Editing a minibinder against the thioester hydrolase YbgC

The binder covers the exposed edge of a beta strand and the face of a neighbouring helix on YbgC, an acyl-CoA thioester hydrolase from Planctomycetota. All structures and binding effects described here are predicted, not measured.

The target sequence is: MLSEHTLQFRVEYFQTDGQRRVHHGNYIDFFERGRVEMLRAAGMNYKDLEAEGLMLVVTEMNVKYFAAAEFDDLLTQTTRTLEIRGVRIRHEYKIYRDETLLVSGESTIACVDQTGRPRRLPAFFRRTN

The 63-residue starting binder is: GKRYTYEFLYRGVIITISIDDDGNIEVSFKFKSPSFFMTDEELVKLNYRFVFRSIKELEEEAR

This is the structural model for those sequences.
């Protein structure tokens, strides 16, 4: 399991409001992509979790907005694993335009089965690189 | 410094939205019990529903 992953992406127009700023909620989508891509880079496709009847859901999210991103900005996002315990993983997110921090976040996600029952994280998550 | 805060309770989620003197905005989604959770997509929808308008109001009050 990687401890940190970096993703670069361009802000698309559909992610913005009528004033070309990214909607506050869309940063949560960026965070999710960061988690998905970090898993992929570490050898776990999110689709493989689903094939095992597992899903990752959010139980806590905190987002701090310092400045807005705009259409066509090139953003750099870091996603870090802060803690893995039992059925839960905590992550940290930071989104930059160049060297300027625009948004940061922290989340707790949990592993559940298709009925919503908490399940232990697969052994993959407990390995270190 | 002054800090202005709105708090909402919706379907087991406590939503806290605040702004500080520098105009920095913090949004928190915390679940009342371990049996409540949401997908990221659902959380985005909550953000649109409760946070967008509240942020505009808070920014006006912080001026």
């Amino acid at each position: 399991m990687l401890s940190e992953h970096t993703l670069q992406f361009r802000v698309e127009y559909f992610q913005t409001d009528g004033q070309r700023r990214v909607h506050h909620g869309n940063y949560i989508d960026f965070f999710e992509r960061g988690r998905v891509e970090m898993l992929r880079a570490a050898g776990m496709n999110y689709k493989d979790l689903e094939a095992e009847g597992l899903m990752l859901v959010v139980t806590e999210m905190n987002v701090k907005y310092f400045a807005a991103a705009e259409f066509d900005d090139l953003l750099t996002q870091t996603t870090r694993t802060l803690e893995i315990r039992g059925v839960r993983i905590r992550h940290e997110y930071k989104i930059y335009r160049d060297e300027t921090l625009l948004v940061s976040g922290e989340s707790t996600i949990a592993c559940v089965d298709q009925t919503g029952r908490p399940r232990r994280l697969p052994a993959f998550f407990r390995r270190t690189n | 410094g002054k800090r202005y805060t709105y708090e909402f309770l919706y379907r087991g989620v406590i939503i806290t939205i605040s702004i500080d003197d520098d105009g920095n905005i913090e949004v928190s989604f915390k679940f009342k019990s371990p049996s409540f959770f949401m997908t990221d997509e659902e959380l985005v929808k909550l953000n649109y529903r409760f946070v967008f308008r509240s942020i505009k109001e808070l920014e006006e009050e912080a001026r």

The binder's third strand pairs with the target's backbone at M61, V63 and Y65. The loop that follows lies over target V57 and V58, and the binder's helix rests against target H24, G25 and I28. Each round edits the parent sequence, meaning the best design so far.

Carrying E to Y at position 26, V to A at 27, F to L at 29 and F to I at 37, the binder is predicted to bind far less readily. In the parent, these strand and loop residues touch target M61 through Y65 and the patch around V57. The variant cannot be placed reliably, so no single edit can be blamed, and the parent stays.

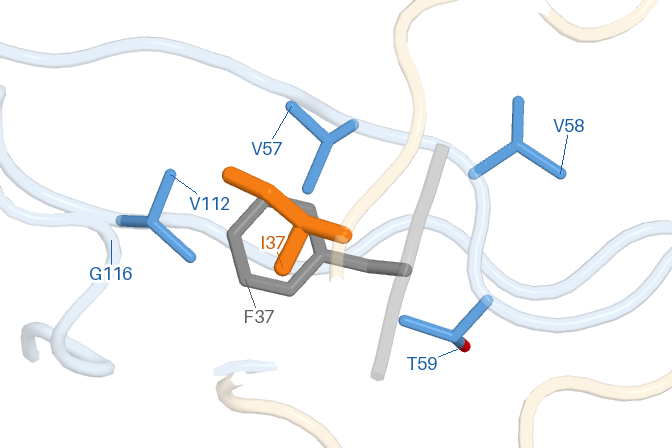
F to I at binder position 37 near target V57, V112 and G116, with the old side chain gray, the new one orange and target residues blue. In every panel, a dashed line is a polar contact in that particular model; a bond that most other predictions lack is treated as absent in the text.

The binder bearing E to M at position 26, F to D at 31, M to L at 38 and I to L at 55 is predicted to engage the target far less tightly than the parent does. Its placement is also uncertain. Methionine cannot replace the hydrogen bond from E26 to target N62, and aspartate puts a charge where a ring meets target T59. Either could contribute, and the edits are dropped.

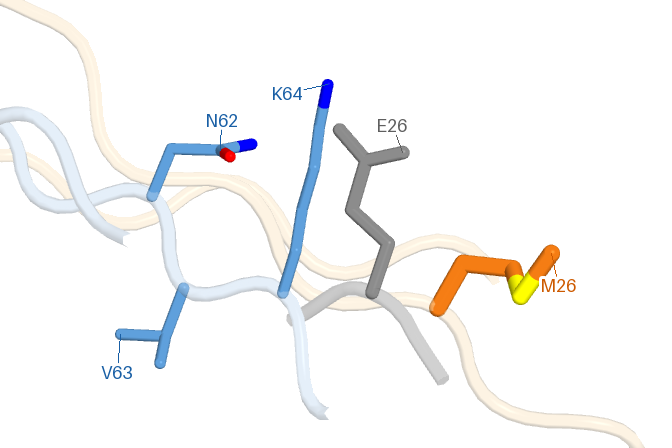
E to M at position 26, laid onto the parent's pose, beside target N62, V63 and K64.

Once F to Y at position 37 is made, the predicted interaction is about the same. Both rings lie against target V57, V112 and G116, so this loop site seems to accept a hydroxyl without profiting from it. The parent keeps F37.

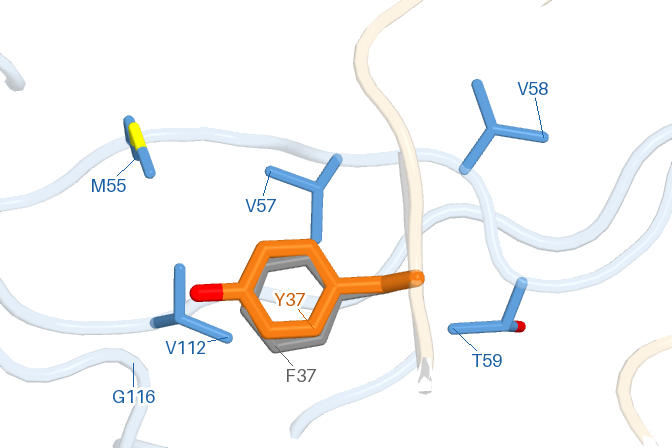
F to Y at position 37 near target V57, V112 and G116.

With V to S at position 44 and N to T at 47, the binder is predicted to bind far more readily. On the binder's helix, V44 offers only nonpolar contact with target G25 and I28, whereas serine hydrogen-bonds to the G25 backbone and to D29. T47 gives up asparagine's hydrogen bonds to target G25 and Y65 but stays against H24 and G25, while binder I25 and V51 gain contact with H24. Smaller side chains may let the helices sit closer. Both edits enter the parent.

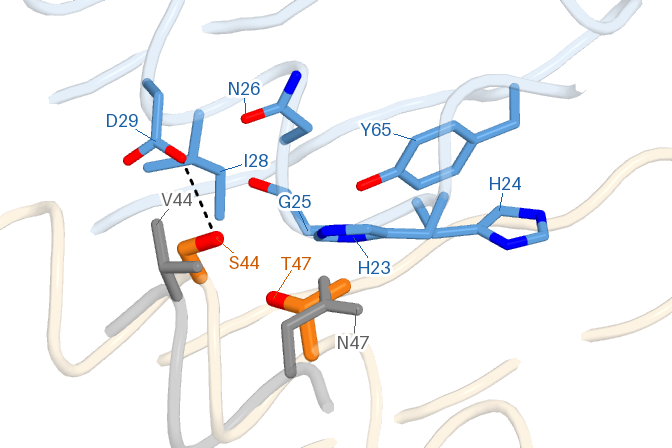
V to S at position 44 and N to T at 47, facing target H24, G25, D29 and Y65.

The binder bearing S to N at position 28 is expected to engage the target more tightly than the parent does. Both versions of this strand residue only graze target M61 and N62, so contacts do not explain the gain. N28 is carried forward.

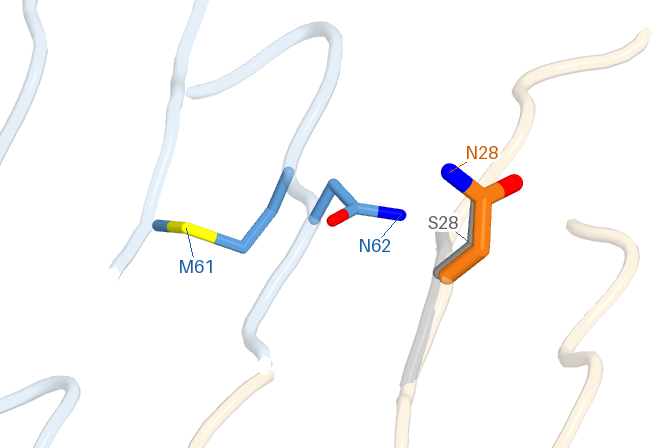
S to N at position 28 beside target M61 and N62.

Once I to W at position 25, E to I at 26, V to M at 27 and F to L at 29 are made, the predicted interaction is greatly undermined. The strands still pair, but W25 loses contact with target H24 and I26 loses the hydrogen bond to target N62. Added contact between M27 and target V63 apparently does not compensate. The parent stands.

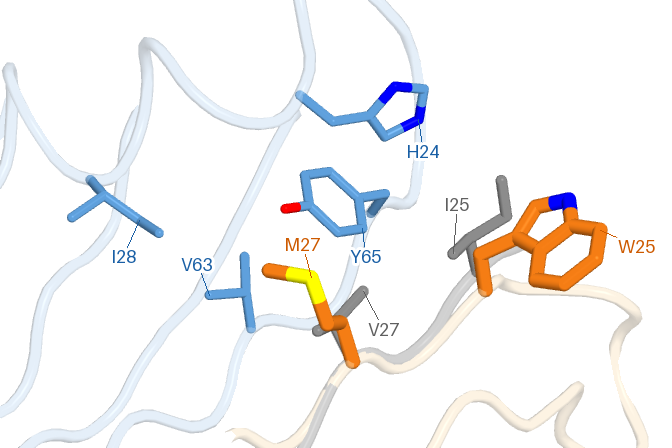
V to M at position 27 and I to W at 25, near target H24, V63 and Y65.

With F to L at position 31 and Y to F at 48, the binder is predicted to bind less readily. L31 gains a backbone hydrogen bond to target T59 but loses contact with E60, while F48 extends its reach from target H23 to G25 and N26. New contacts need not be better ones, and neither edit is kept.

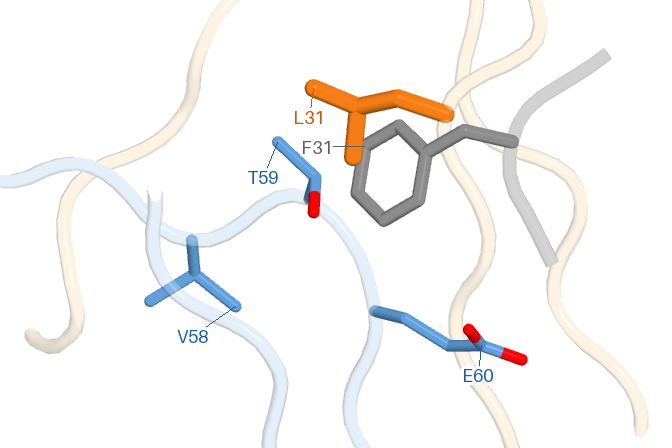
F to L at position 31 beside target T59 and E60.

The binder bearing F to D at position 36 and E to R at 41 is predicted to engage the target more tightly than the parent does. Position 36, in the loop, goes from brushing target T59 to having no lasting contact. On the helix, E41 sits near the like-charged target D29, and arginine forms a salt bridge with it. That is the likelier explanation, though the edits are not separated. Both are carried forward.

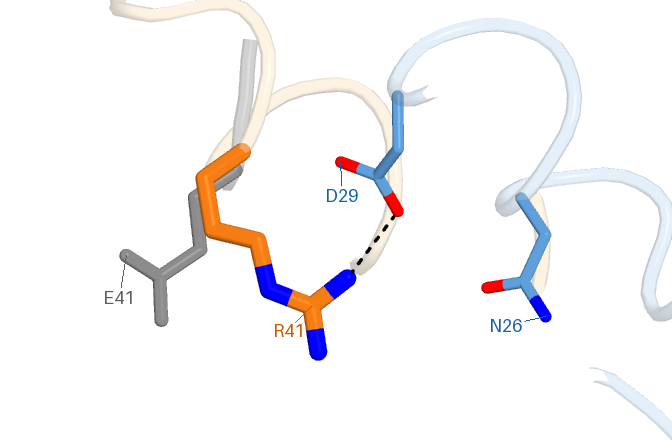
E to R at position 41 near target N26 and D29.

Once F to S at position 29 is made, the modelled interaction is weakened. Serine keeps the backbone hydrogen bond to target M61 but loses the ring's nonpolar contact with it, which is the probable cost in this setting. F29 stays.

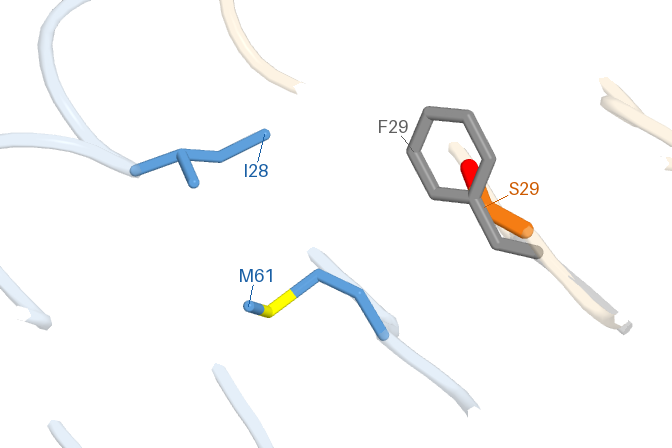
F to S at position 29 near target I28 and M61.

Carrying I to P at position 25 and F to L at 37, the binder is predicted to bind far less readily. L37 touches target V57 and T59, as the parent's ring does. P25 retains a backbone bond to target Y65, but contact with target H24 is lost both here and at binder V51. Proline suits strands poorly and may be responsible. Both edits are discarded.

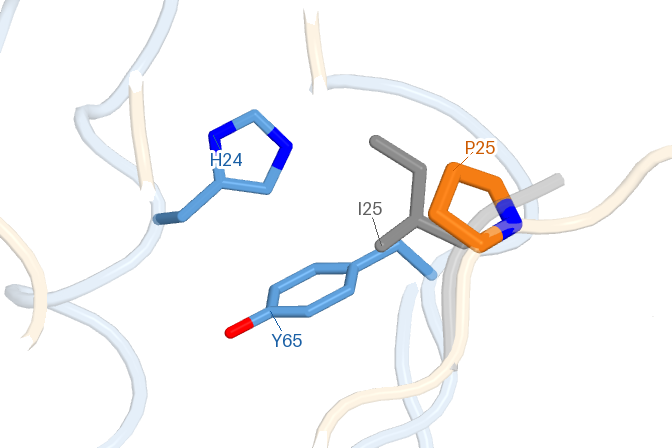
I to P at position 25 beside target H24 and Y65.

The binder bearing F to V at position 29 and T to W at 39 is expected to engage the target far less tightly than the parent does. Valine loses side-chain contact with target M61, and tryptophan finds no stable partner where threonine skimmed target V58. The binder shifts, breaking the backbone bond from its M38 to V58. The parent is unchanged.

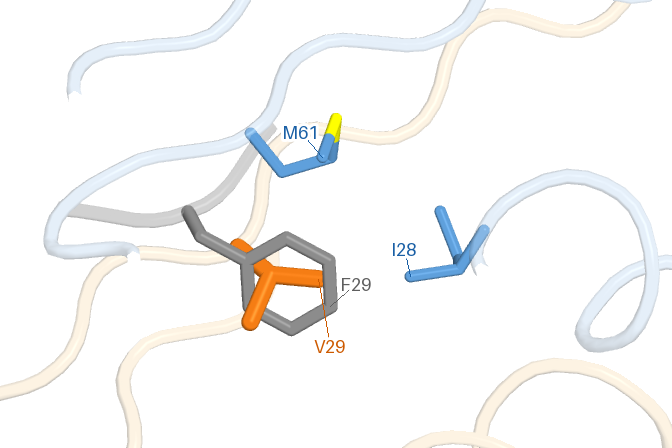
F to V at position 29 near target I28 and M61.

Once F to Y at position 31 is made, the predicted interaction is undermined. Tyrosine keeps contact with target T59 and adds a hydrogen bond to the V58 backbone. Burying a hydroxyl may cost more than that bond repays, and F31 stays.

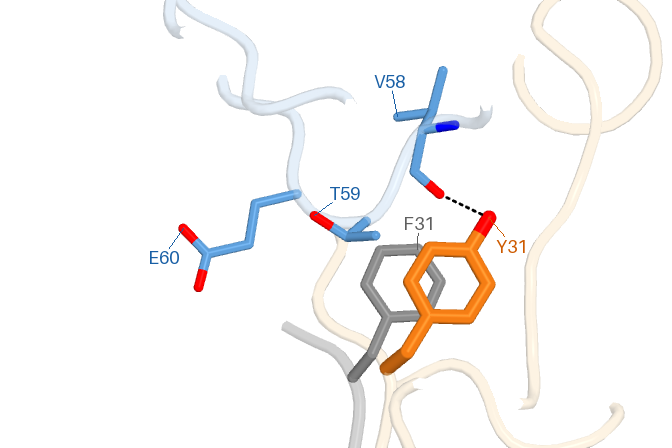
F to Y at position 31 beside target V58, T59 and E60.

With F to L at position 29, the binder is predicted to bind about as before. Leucine preserves both the backbone bond and the side-chain contact with target M61, suggesting that an aromatic ring is unnecessary here. The edit is not adopted.

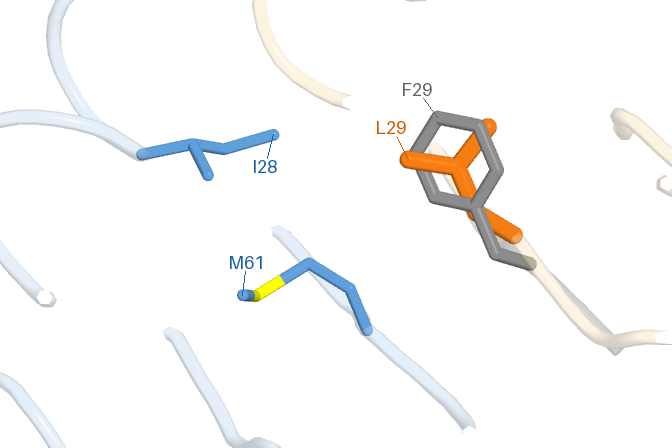
F to L at position 29 near target I28 and M61.

The binder bearing F to Y at position 31 and R to K at 41 is predicted to engage the target far less tightly than the parent does. Y31 still touches target T59, but lysine, despite its positive charge, loses the salt bridge to target D29. The drop exceeds that of Y31 alone, suggesting that arginine's reach and broad charged group matter. Neither edit is kept.

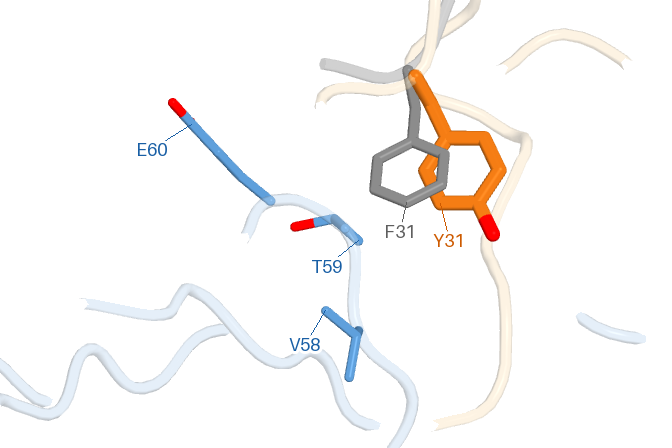
F to Y at position 31 near target V58, T59 and E60.

Once F to S at position 29, F to H at 37, M to I at 38 and Y to N at 48 are made, the predicted interaction is strengthened. H37 keeps contact with target V57 and hydrogen-bonds to the G116 backbone, and I38 adds side-chain contact to its backbone bond with target V58. Where Y48 only leans on target H23, asparagine also hydrogen-bonds to N26 and the backbone of H24 and G25. Binder P34 gains a backbone bond to target R88. Since S29 is unfavourable alone, the other edits probably outweigh it. All four enter the parent.

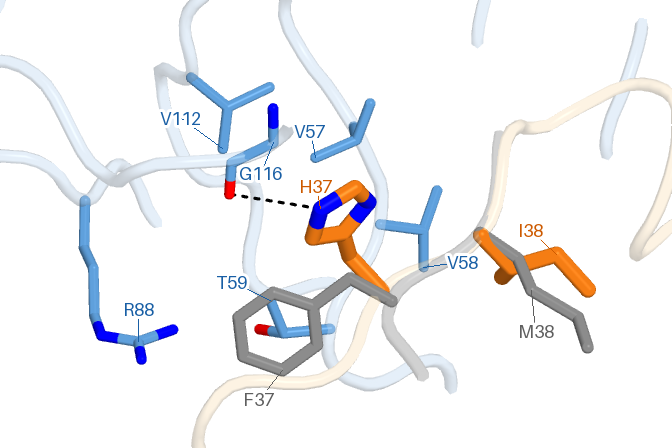
F to H at position 37 and M to I at 38, near target V57, V58, V112 and G116.

With F to P at position 52, the binder is predicted to bind less readily. F52 has no lasting target contact, and proline only brushes target H24. Proline may distort the binder's helix, which would fit binder T47 losing target I28 and binder I25 losing H24. F52 stays.

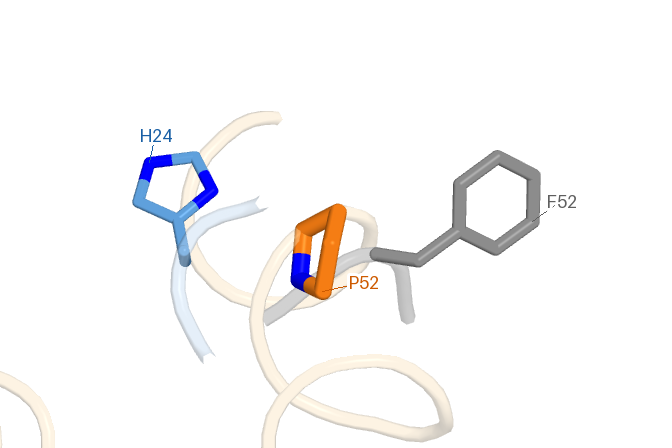
F to P at position 52 near target H24.

The binder bearing F to P at position 52 and R to Q at 63 is expected to engage the target less tightly than the parent does. Position 63, at the binder's end, stays clear of the target either way. The same contacts are lost as with P52 alone, pointing again to proline, and the edits are dropped.

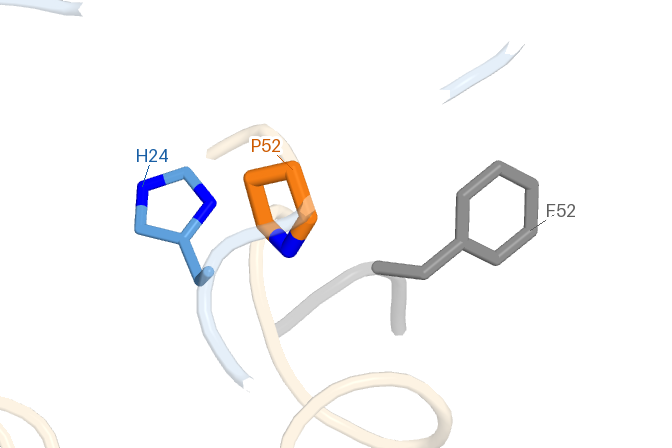
F to P at position 52, in the variant with R to Q at 63, near target H24.

The best design carries N28, S29, D36, H37, I38, R41, S44, T47 and N48. It has a confidently modelled interface and is predicted to bind far better than the starting binder.

Its sequence is: GKRYTYEFLYRGVIITISIDDDGNIEVNSKFKSPSDHITDRELSKLTNRFVFRSIKELEEEAR

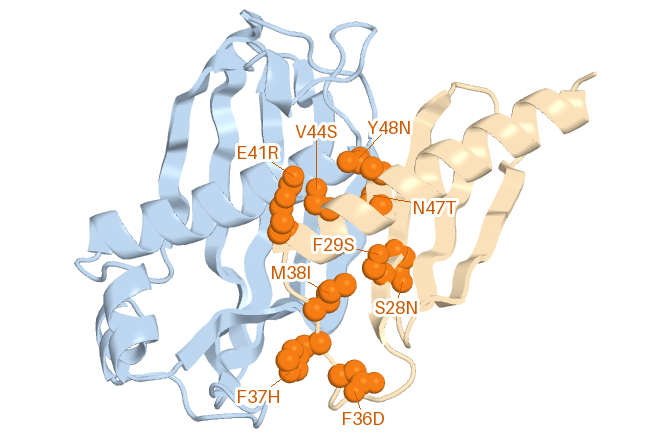
The final complex, with the target pale blue, the binder pale orange and side chains that differ from the start as orange spheres.

Along the target's strand, the predictions favor backbone pairing through binder positions 25, 27, 29 and 38, with I25 and V27 against target Y65, E26 bonded to target N62, and phenylalanine at 31. Taken singly, position 29 does better with phenylalanine or leucine, although serine is tolerated in the final combination. Position 37 accepts a ring over target V57, and N28 helps for reasons the contacts leave unclear.

Against the target's helix, the predictions favor compact polar side chains at binder positions 44, 47 and 48, around target H24, G25 and N26, with arginine at 41 for target D29. These choices arrive in groups, so their individual shares are uncertain. Binder D40 and L43, never edited, hold target R35 and I28 respectively. The predictions argue against tyrosine at 31, lysine at 41, proline in the helix or pairing strand, and wholesale replacement of that strand's side chains.